The target is a putative TetR family transcriptional regulator from Pseudomonas.

Target sequence: MSGRGRPREFDRHEALVKAMLLFWDKGYDGTSLSELMGVMKIKSPSLYAAFGSKEDLFLEALELYWSTVGEEIWSELYKYERAQDSIQAVLLATARILTREDRPHGCFVTQTDLNSPLPNLRVGLKVLRCKPFEMLKNRLRLGQASREIGEHVDCESLANYYGVVQRGMAMVARDGSPRDALEKVAGHAMGNWGAVVPDPLAH

Starting nanobody, numbered sequentially along the chain: EVQLVESGGGLVQPGRSLTLSCAASGFTISTYQLGWYRQAPGKQRELVAAIFLEFTFYADSVKGRFTISRDNAKNSIYLQMNSLRPEDTALYYCAAGNRFGLLYDYWGQGTQVTVSS

Predicted structure:
Amino acid sequence: MSGRGRPREFDRHEALVKAMLLFWDKGYDGTSLSELMGVMKIKSPSLYAAFGSKEDLFLEALELYWSTVGEEIWSELYKYERAQDSIQAVLLATARILTREDRPHGCFVTQTDLNSPLPNLRVGLKVLRCKPFEMLKNRLRLGQASREIGEHVDCESLANYYGVVQRGMAMVARDGSPRDALEKVAGHAMGNWGAVVPDPLAH
Amino acid sequence: EVQLVESGGGLVQPGRSLTLSCAASGFTISTYQLGWYRQAPGKQRELVAAIFLEFTFYADSVKGRFTISRDNAKNSIYLQMNSLRPEDTALYYCAAGNRFGLLYDYWGQGTQVTVSS
Repeated sequence: MSGRGRPREFDRHEALVKAMLLFWDKGYDGTSLSELMGVMKIKSPSLYAAFGSKEDLFLEALELYWSTVGEEIWSELYKYERAQDSIQAVLLATARILTREDRPHGCFVTQTDLNSPLPNLRVGLKVLRCKPFEMLKNRLRLGQASREIGEHVDCESLANYYGVVQRGMAMVARDGSPRDALEKVAGHAMGNWGAVVPDPLAH
Repeated sequence: EVQLVESGGGLVQPGRSLTLSCAASGFTISTYQLGWYRQAPGKQRELVAAIFLEFTFYADSVKGRFTISRDNAKNSIYLQMNSLRPEDTALYYCAAGNRFGLLYDYWGQGTQVTVSS
């Protein structure tokens, strides 16, 4: 038994963080099991026992990303009374968080291949990629109900606009765009706010 | 404090319909990601349907036959199951999770659906 038992005293969470960072940097197909075992500091039997499969590990890594990095950005949507301030905060958080030098740039979710042949991965990605647009639409409708946003405003169309902006910011962050360039993008996008809502300058 | 309680399961003949209900307490469902999962004997639990705000998702095996819905006033989630097949036989679970997660934090105990002649 001594020396032949499989290791079960590794930090599962720390290993998952390492796997998430590697998948985020290289993608599902670009990451080998050998590379995963190397960064996670575990061997194949422990990996399968703890996580199941490479696909299961990847889905769990996406969940970790969304519940941490995603939360850092998207929780801003619910911190402010005005929808205008909430959307601006999401865009500024996008610029700040997706350009941190201590981890991969850009968004793990939006850069992951939608054409994956793995059915469970494709399903999870579709759900996860739709959430930001639904959250933006809901937040804008709350602003409409509170009369911050005029009833003539098409909240779905406006949510699509800001969602596309945010997604584009994430893409170019991965391409190396610095934080300050992305903050200017956010400023230009928020400059349109005053043209489409009934009280554009009230605070 | 958080509870999800499923009801409405039972034995039904193929081709018939059944409505599952899930009563939520300890939280307000309106901003949560909500789902129905099922687990057939000897199989892993699988997602059947999910709802988040206005977005809905259905597994390919149930598209066109099953409908997920919610009633925010009753704090309840529903699964309408039409044209039931023997392969739909499973223990059905209601689940709820933080809008920032893929995974569900809260699970019900399940309600059995058996489709057989």

Binding was never measured, and every structure and outcome described here is a computed prediction.

The first design changes the binder's Gln33 to Leu, in CDR1. The modeled complex suggests that this swap loosens binding relative to the starting nanobody. Leucine gives up an amide capable of hydrogen bonding, but neither molecule is placed reliably on the target, so contacts cannot explain the difference. The starting nanobody remains the current lead.

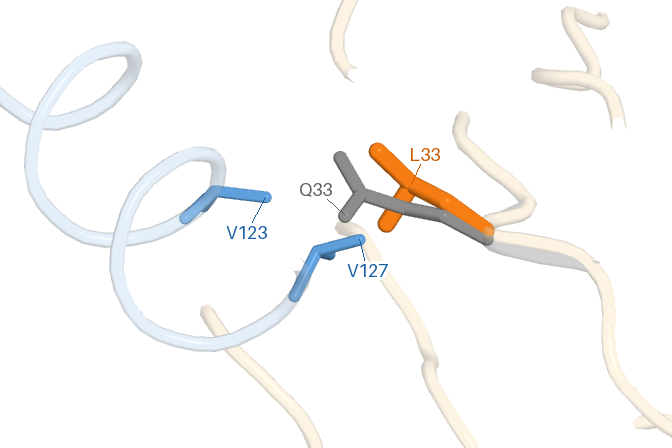
Gln33 to Leu near target Val123 and Val127, with the old binder laid onto the new pose, the old side chain gray, the new one orange and target residues blue. The close-ups each come from a single predicted structure, whose polar contacts are dashed; the text counts only contacts that most of the models share.

Changing Phe55 to Leu, in CDR2, is predicted to give tighter binding than the current lead. The nanobody now adopts a well-defined pose, with its Leu55 against Cys130 and Glu134 on a target helix. The smaller side chain may fit where a rigid ring does not, although the earlier pose is too uncertain for comparison. This design becomes the current lead.

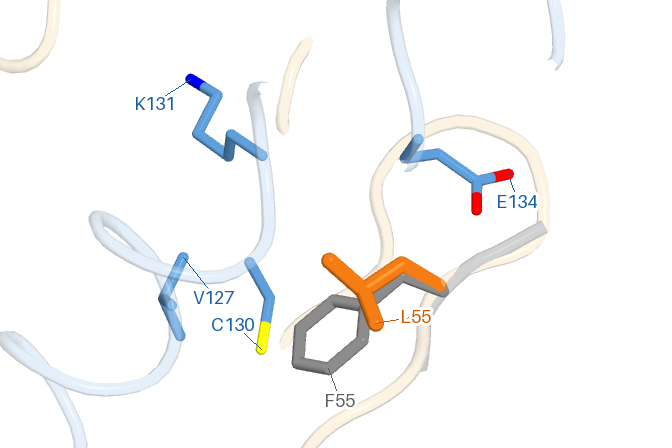
Phe55 to Leu beside target Val127, Cys130, Lys131 and Glu134.

Should Leu102 be changed to Glu, in CDR3, recognition of the target is predicted to deteriorate sharply. The leucine rests against the target's Glu63 and Leu128, whereas the variant cannot be placed with confidence. A carboxylate here would plausibly repel the first neighbor and make a poor partner for the nonpolar second. The swap is dropped.

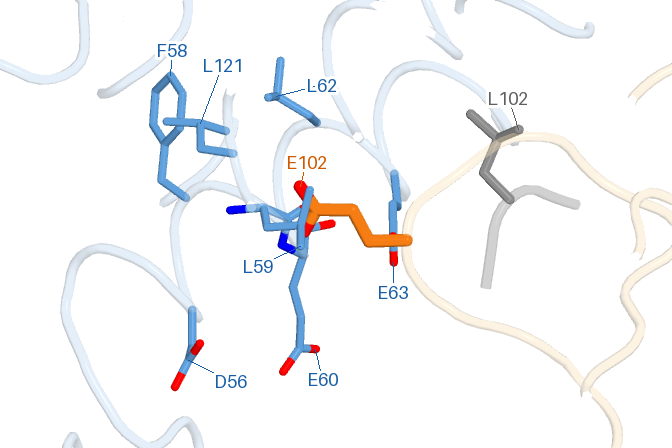
Leu102 to Glu, laid onto the earlier design's pose near target Leu59, Glu60, Leu62 and Glu63.

With Arg99 changed to Gln, also in CDR3, predicted affinity improves over the current lead. Arginine lies against the target's Tyr78 and makes backbone hydrogen bonds to its Trp66 and Lys131. Glutamine keeps only the bond to Trp66, while the binder's framework Leu47 gains contact with target Val123. These contacts do not readily explain the gain, though removing a positive charge near Lys131 may help. The swap is carried forward.

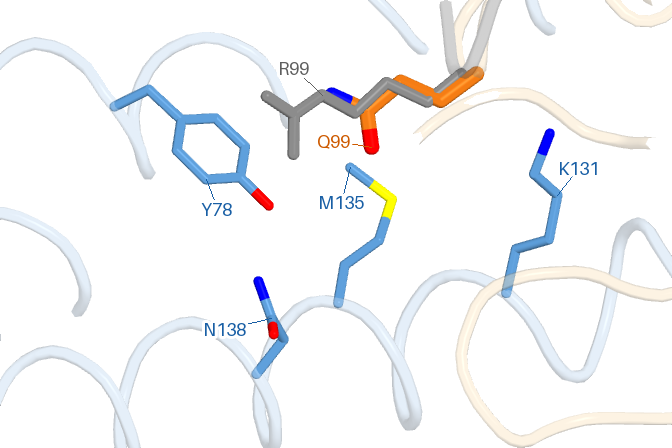
Arg99 to Gln among target Tyr78, Lys131, Met135 and Asn138.

The Phe57 to Val variant, altered in CDR2, shows better computed binding. The ring lies across the target's Lys126, Val127 and Cys130; valine keeps the first two and trades Cys130 for Val123. The binder's CDR3 also gains contacts: Gln99 hydrogen bonds to target Tyr78, the Gly101 backbone bonds to target Lys131, and Leu102 meets target Gly124. The smaller residue may let the whole nanobody settle more closely. This design is now the current lead.

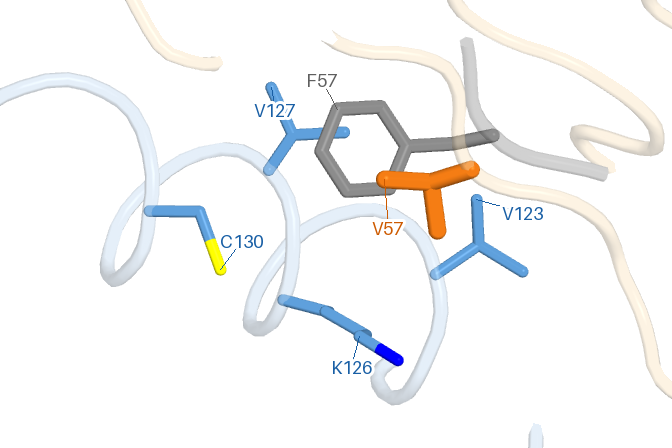
Phe57 to Val beside target Val123, Lys126, Val127 and Cys130.

The modeled interaction between the target and the Phe52 to Ser variant suffers greatly. This CDR2 ring covers the target's Lys131, Glu134 and Met135, and without it no reliable pose emerges. Serine is presumably too small and polar to cover the methionine and the hydrocarbon stems of the two charged residues. Phenylalanine stays.

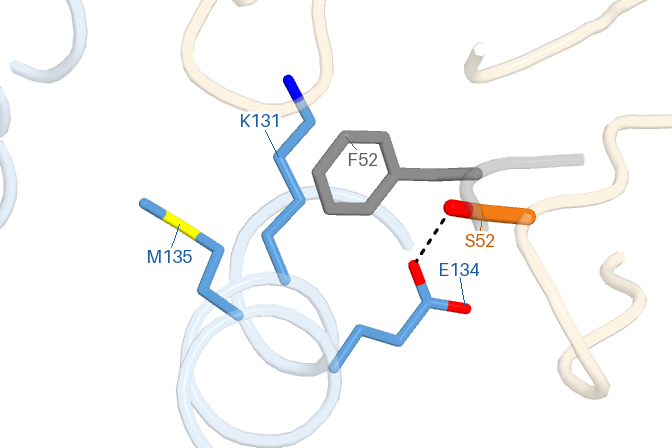
Phe52 to Ser facing target Lys131, Glu134 and Met135.

The next design pairs two CDR3 swaps, Asn98 to Phe and Leu102 to Val. The modeled complex suggests that together they tighten binding. Binder residue 98 only grazes target Lys131 in either form. Val102 preserves leucine's contacts with target Glu63 and Leu128, including the backbone hydrogen bond to Glu63, and exchanges the target's Gly124 for its Leu62 and Trp66. That nonpolar packing is a plausible contributor, but neither swap is tested alone, so the credit cannot be divided. Both enter the current lead.

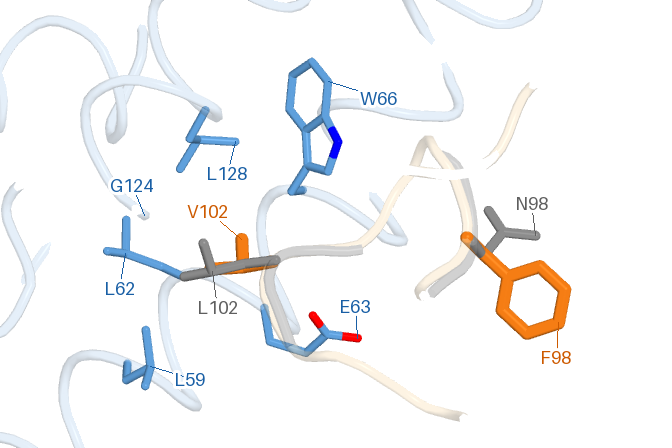
Leu102 to Val and Asn98 to Phe, with target Leu62, Glu63, Trp66 and Leu128 among the residues drawn.

Changing Phe52 to Leu is expected to give looser binding than the current lead. Leucine still reaches the target's Lys131 but loses its Glu134 and Met135. The penalty is milder than with serine, which suggests that a hydrophobic side chain does part of the job and the breadth of the ring does the rest. The swap is set aside.

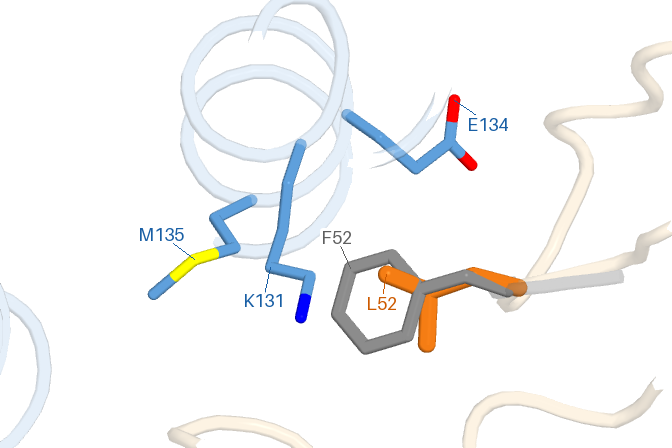
Phe52 to Leu facing target Lys131, Glu134 and Met135.

Should Gly101 be changed to Lys, in CDR3, recognition is expected to continue essentially unaltered. Lysine keeps the backbone hydrogen bond to target Lys131 and adds packing and a salt bridge with target Glu63. Next door, however, the binder's Phe100 loses its main-chain hydrogen bond with target Ser67. Gain and loss may cancel, and the current lead keeps glycine.

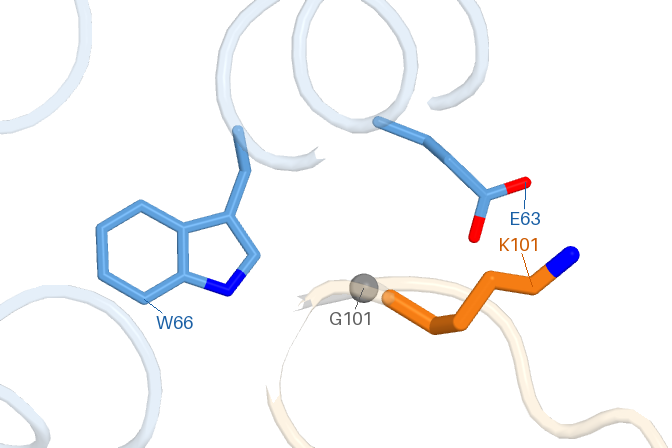
Gly101 to Lys near target Glu63 and Trp66.

With Val57 changed to Phe and Phe100 to Lys, predicted affinity falls far below that of the current lead. In CDR3, Phe100 nestles among the target's Trp66, Glu71, Trp74, Ser75 and Met135. Lysine merely brushes Trp66 and Glu71 and lacks the backbone bond to target Ser67, while the binder's Val102 parts from target Leu62. Phe57 returns to its earlier contacts, undoing a favorable swap. A charged chain seems ill suited to the aromatic site around residue 100, but both swaps may contribute. Neither is kept.

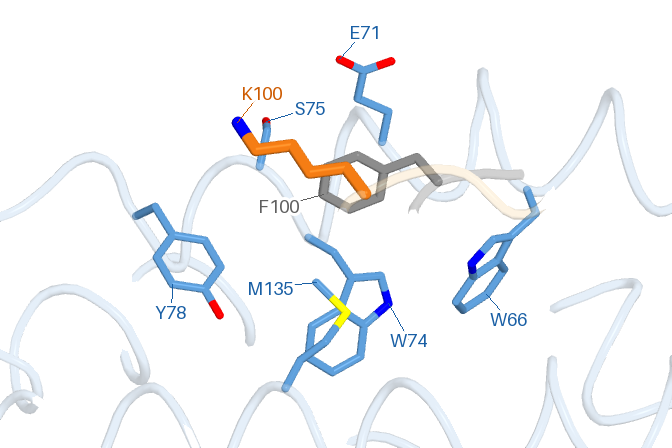
Phe100 to Lys among target Trp66, Glu71, Trp74, Ser75, Tyr78 and Met135.

The Leu55 to Val variant shows much poorer computed binding. Both side chains touch the target's Cys130 and Glu134, so the contacts alone do not explain the loss. Valine is shorter and branches next to the backbone, which may spoil the fit or strain CDR2. Leucine is retained.

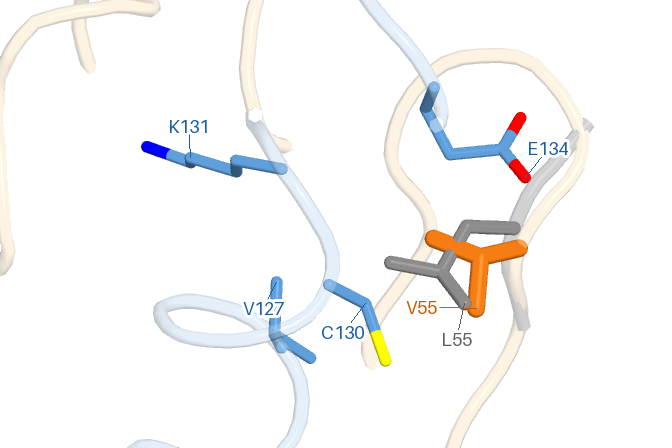
Leu55 to Val beside target Val127, Cys130, Lys131 and Glu134.

The predicted interaction between the target and the Phe100 to Trp variant is largely unaffected. Tryptophan preserves the phenylalanine's contacts and extends to target Tyr78, but the binder's Val102 loses touch with target Trp66. The site appears to accept a larger ring without rewarding it, and the current lead stands.

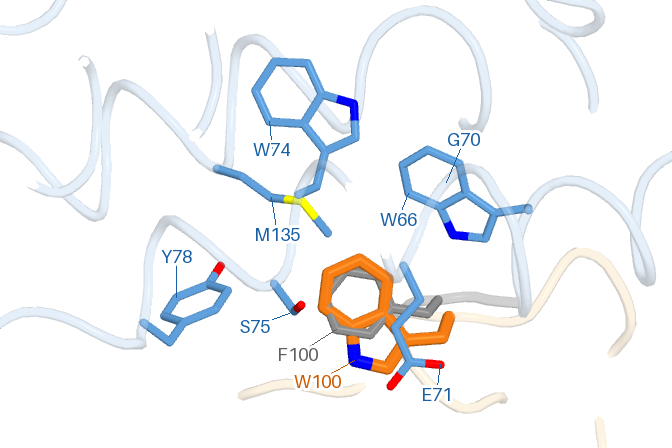
Phe100 to Trp among target Trp66, Glu71, Trp74, Ser75, Tyr78 and Met135.

The modeled complex suggests that changing Glu54 to Gln, in CDR2, loosens binding severely. The glutamate forms salt bridges with the target's Lys137 and Arg141 and a backbone hydrogen bond to its Glu134. Glutamine has nearly the same shape but no charge, and the pose becomes uncertain. Attraction to the two basic residues apparently outweighs any repulsion from nearby Glu134. Glutamate stays.

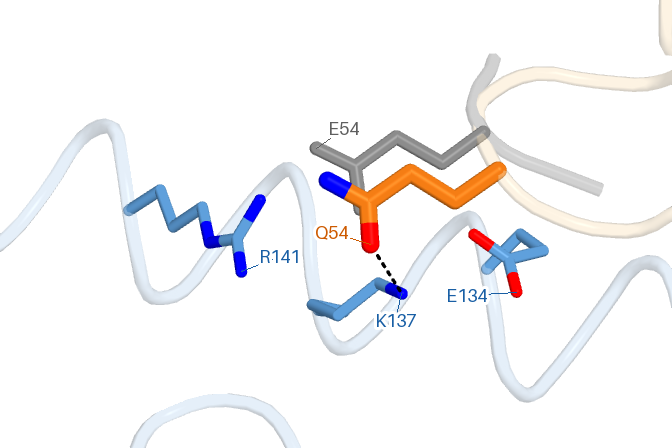
Glu54 to Gln near target Glu134, Lys137 and Arg141.

Changing Ala50 to Val, in CDR2, is predicted to make binding looser than in the current lead. Alanine only skims the target's Val123 and Val127, whereas valine presses against Val127. The binder's Arg45 and Leu47 gain backbone hydrogen bonds to target Asn120, and its Leu55 reaches target Lys131. In exchange, binder Val57 loses target Val123 and binder Leu103 loses target Leu59. The added bulk may shift the nanobody away from more useful packing. The swap is dropped.

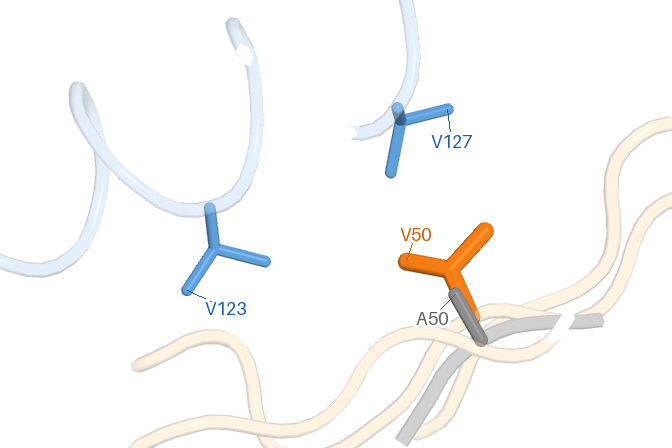
Ala50 to Val facing target Val123 and Val127.

Should Leu55 be changed to Asn, recognition is predicted to deteriorate. Asparagine still meets the target's Cys130 and Glu134, but the binder's Leu103 loses contact with target Leu59. Asparagine resembles leucine in outline and costs less than valine does, suggesting that shape matters here alongside nonpolar character. The current lead is unchanged.

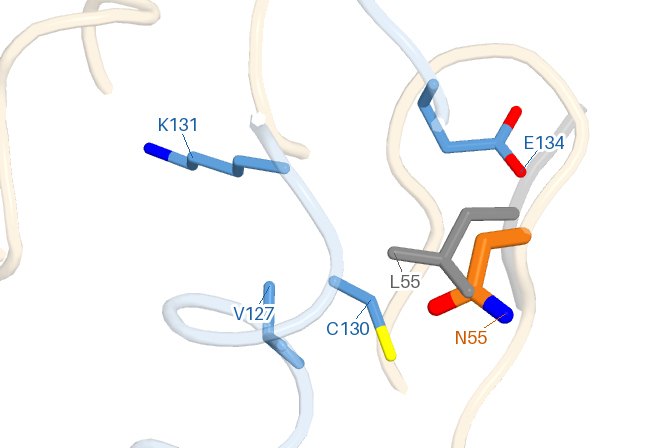
Leu55 to Asn beside target Val127, Cys130, Lys131 and Glu134.

The best design overall carries Phe55 to Leu, Phe57 to Val, Asn98 to Phe, Arg99 to Gln and Leu102 to Val. Its interface is modeled with confidence, and it is predicted to bind far better than the starting nanobody.

Final sequence: EVQLVESGGGLVQPGRSLTLSCAASGFTISTYQLGWYRQAPGKQRELVAAIFLELTVYADSVKGRFTISRDNAKNSIYLQMNSLRPEDTALYYCAAGFQFGVLYDYWGQGTQVTVSS

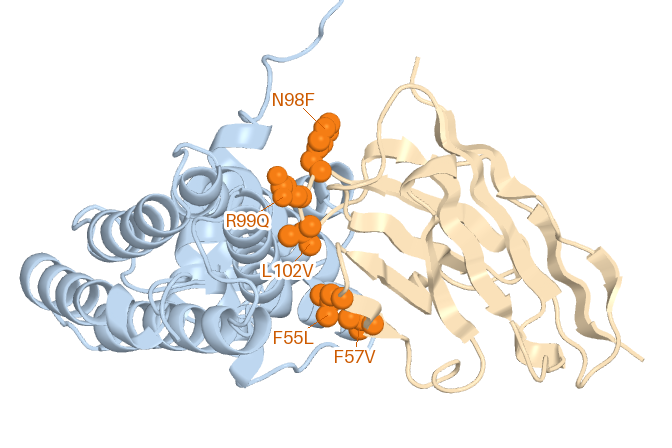
The whole final complex, with the target pale blue, the binder pale orange and side chains that differ from the start as orange spheres.

The predictions favor a binder that grips this target's helices with CDR2 and CDR3. In CDR2, they call for an aromatic ring at 52 over target Lys131, Glu134 and Met135, and a negative charge at 54 facing target Lys137 and Arg141. Leucine is preferred at 55 over phenylalanine, valine or asparagine. Near target Val123 and Val127, compact residues fare better, with alanine at 50 and valine at 57.

In CDR3, the predictions favor phenylalanine or tryptophan at 100, against target Trp66 and Trp74, and glutamine over arginine at 99. Position 102 suits an aliphatic residue beside target Glu63 and Leu128, with valine supported only in company with Phe98. They warn against removing the ring at 52, neutralizing 54, adding bulk at 50 or 57, placing an acid at 102 and, probably, placing lysine at 100. An added contact is no assurance of better predicted binding when another is lost elsewhere.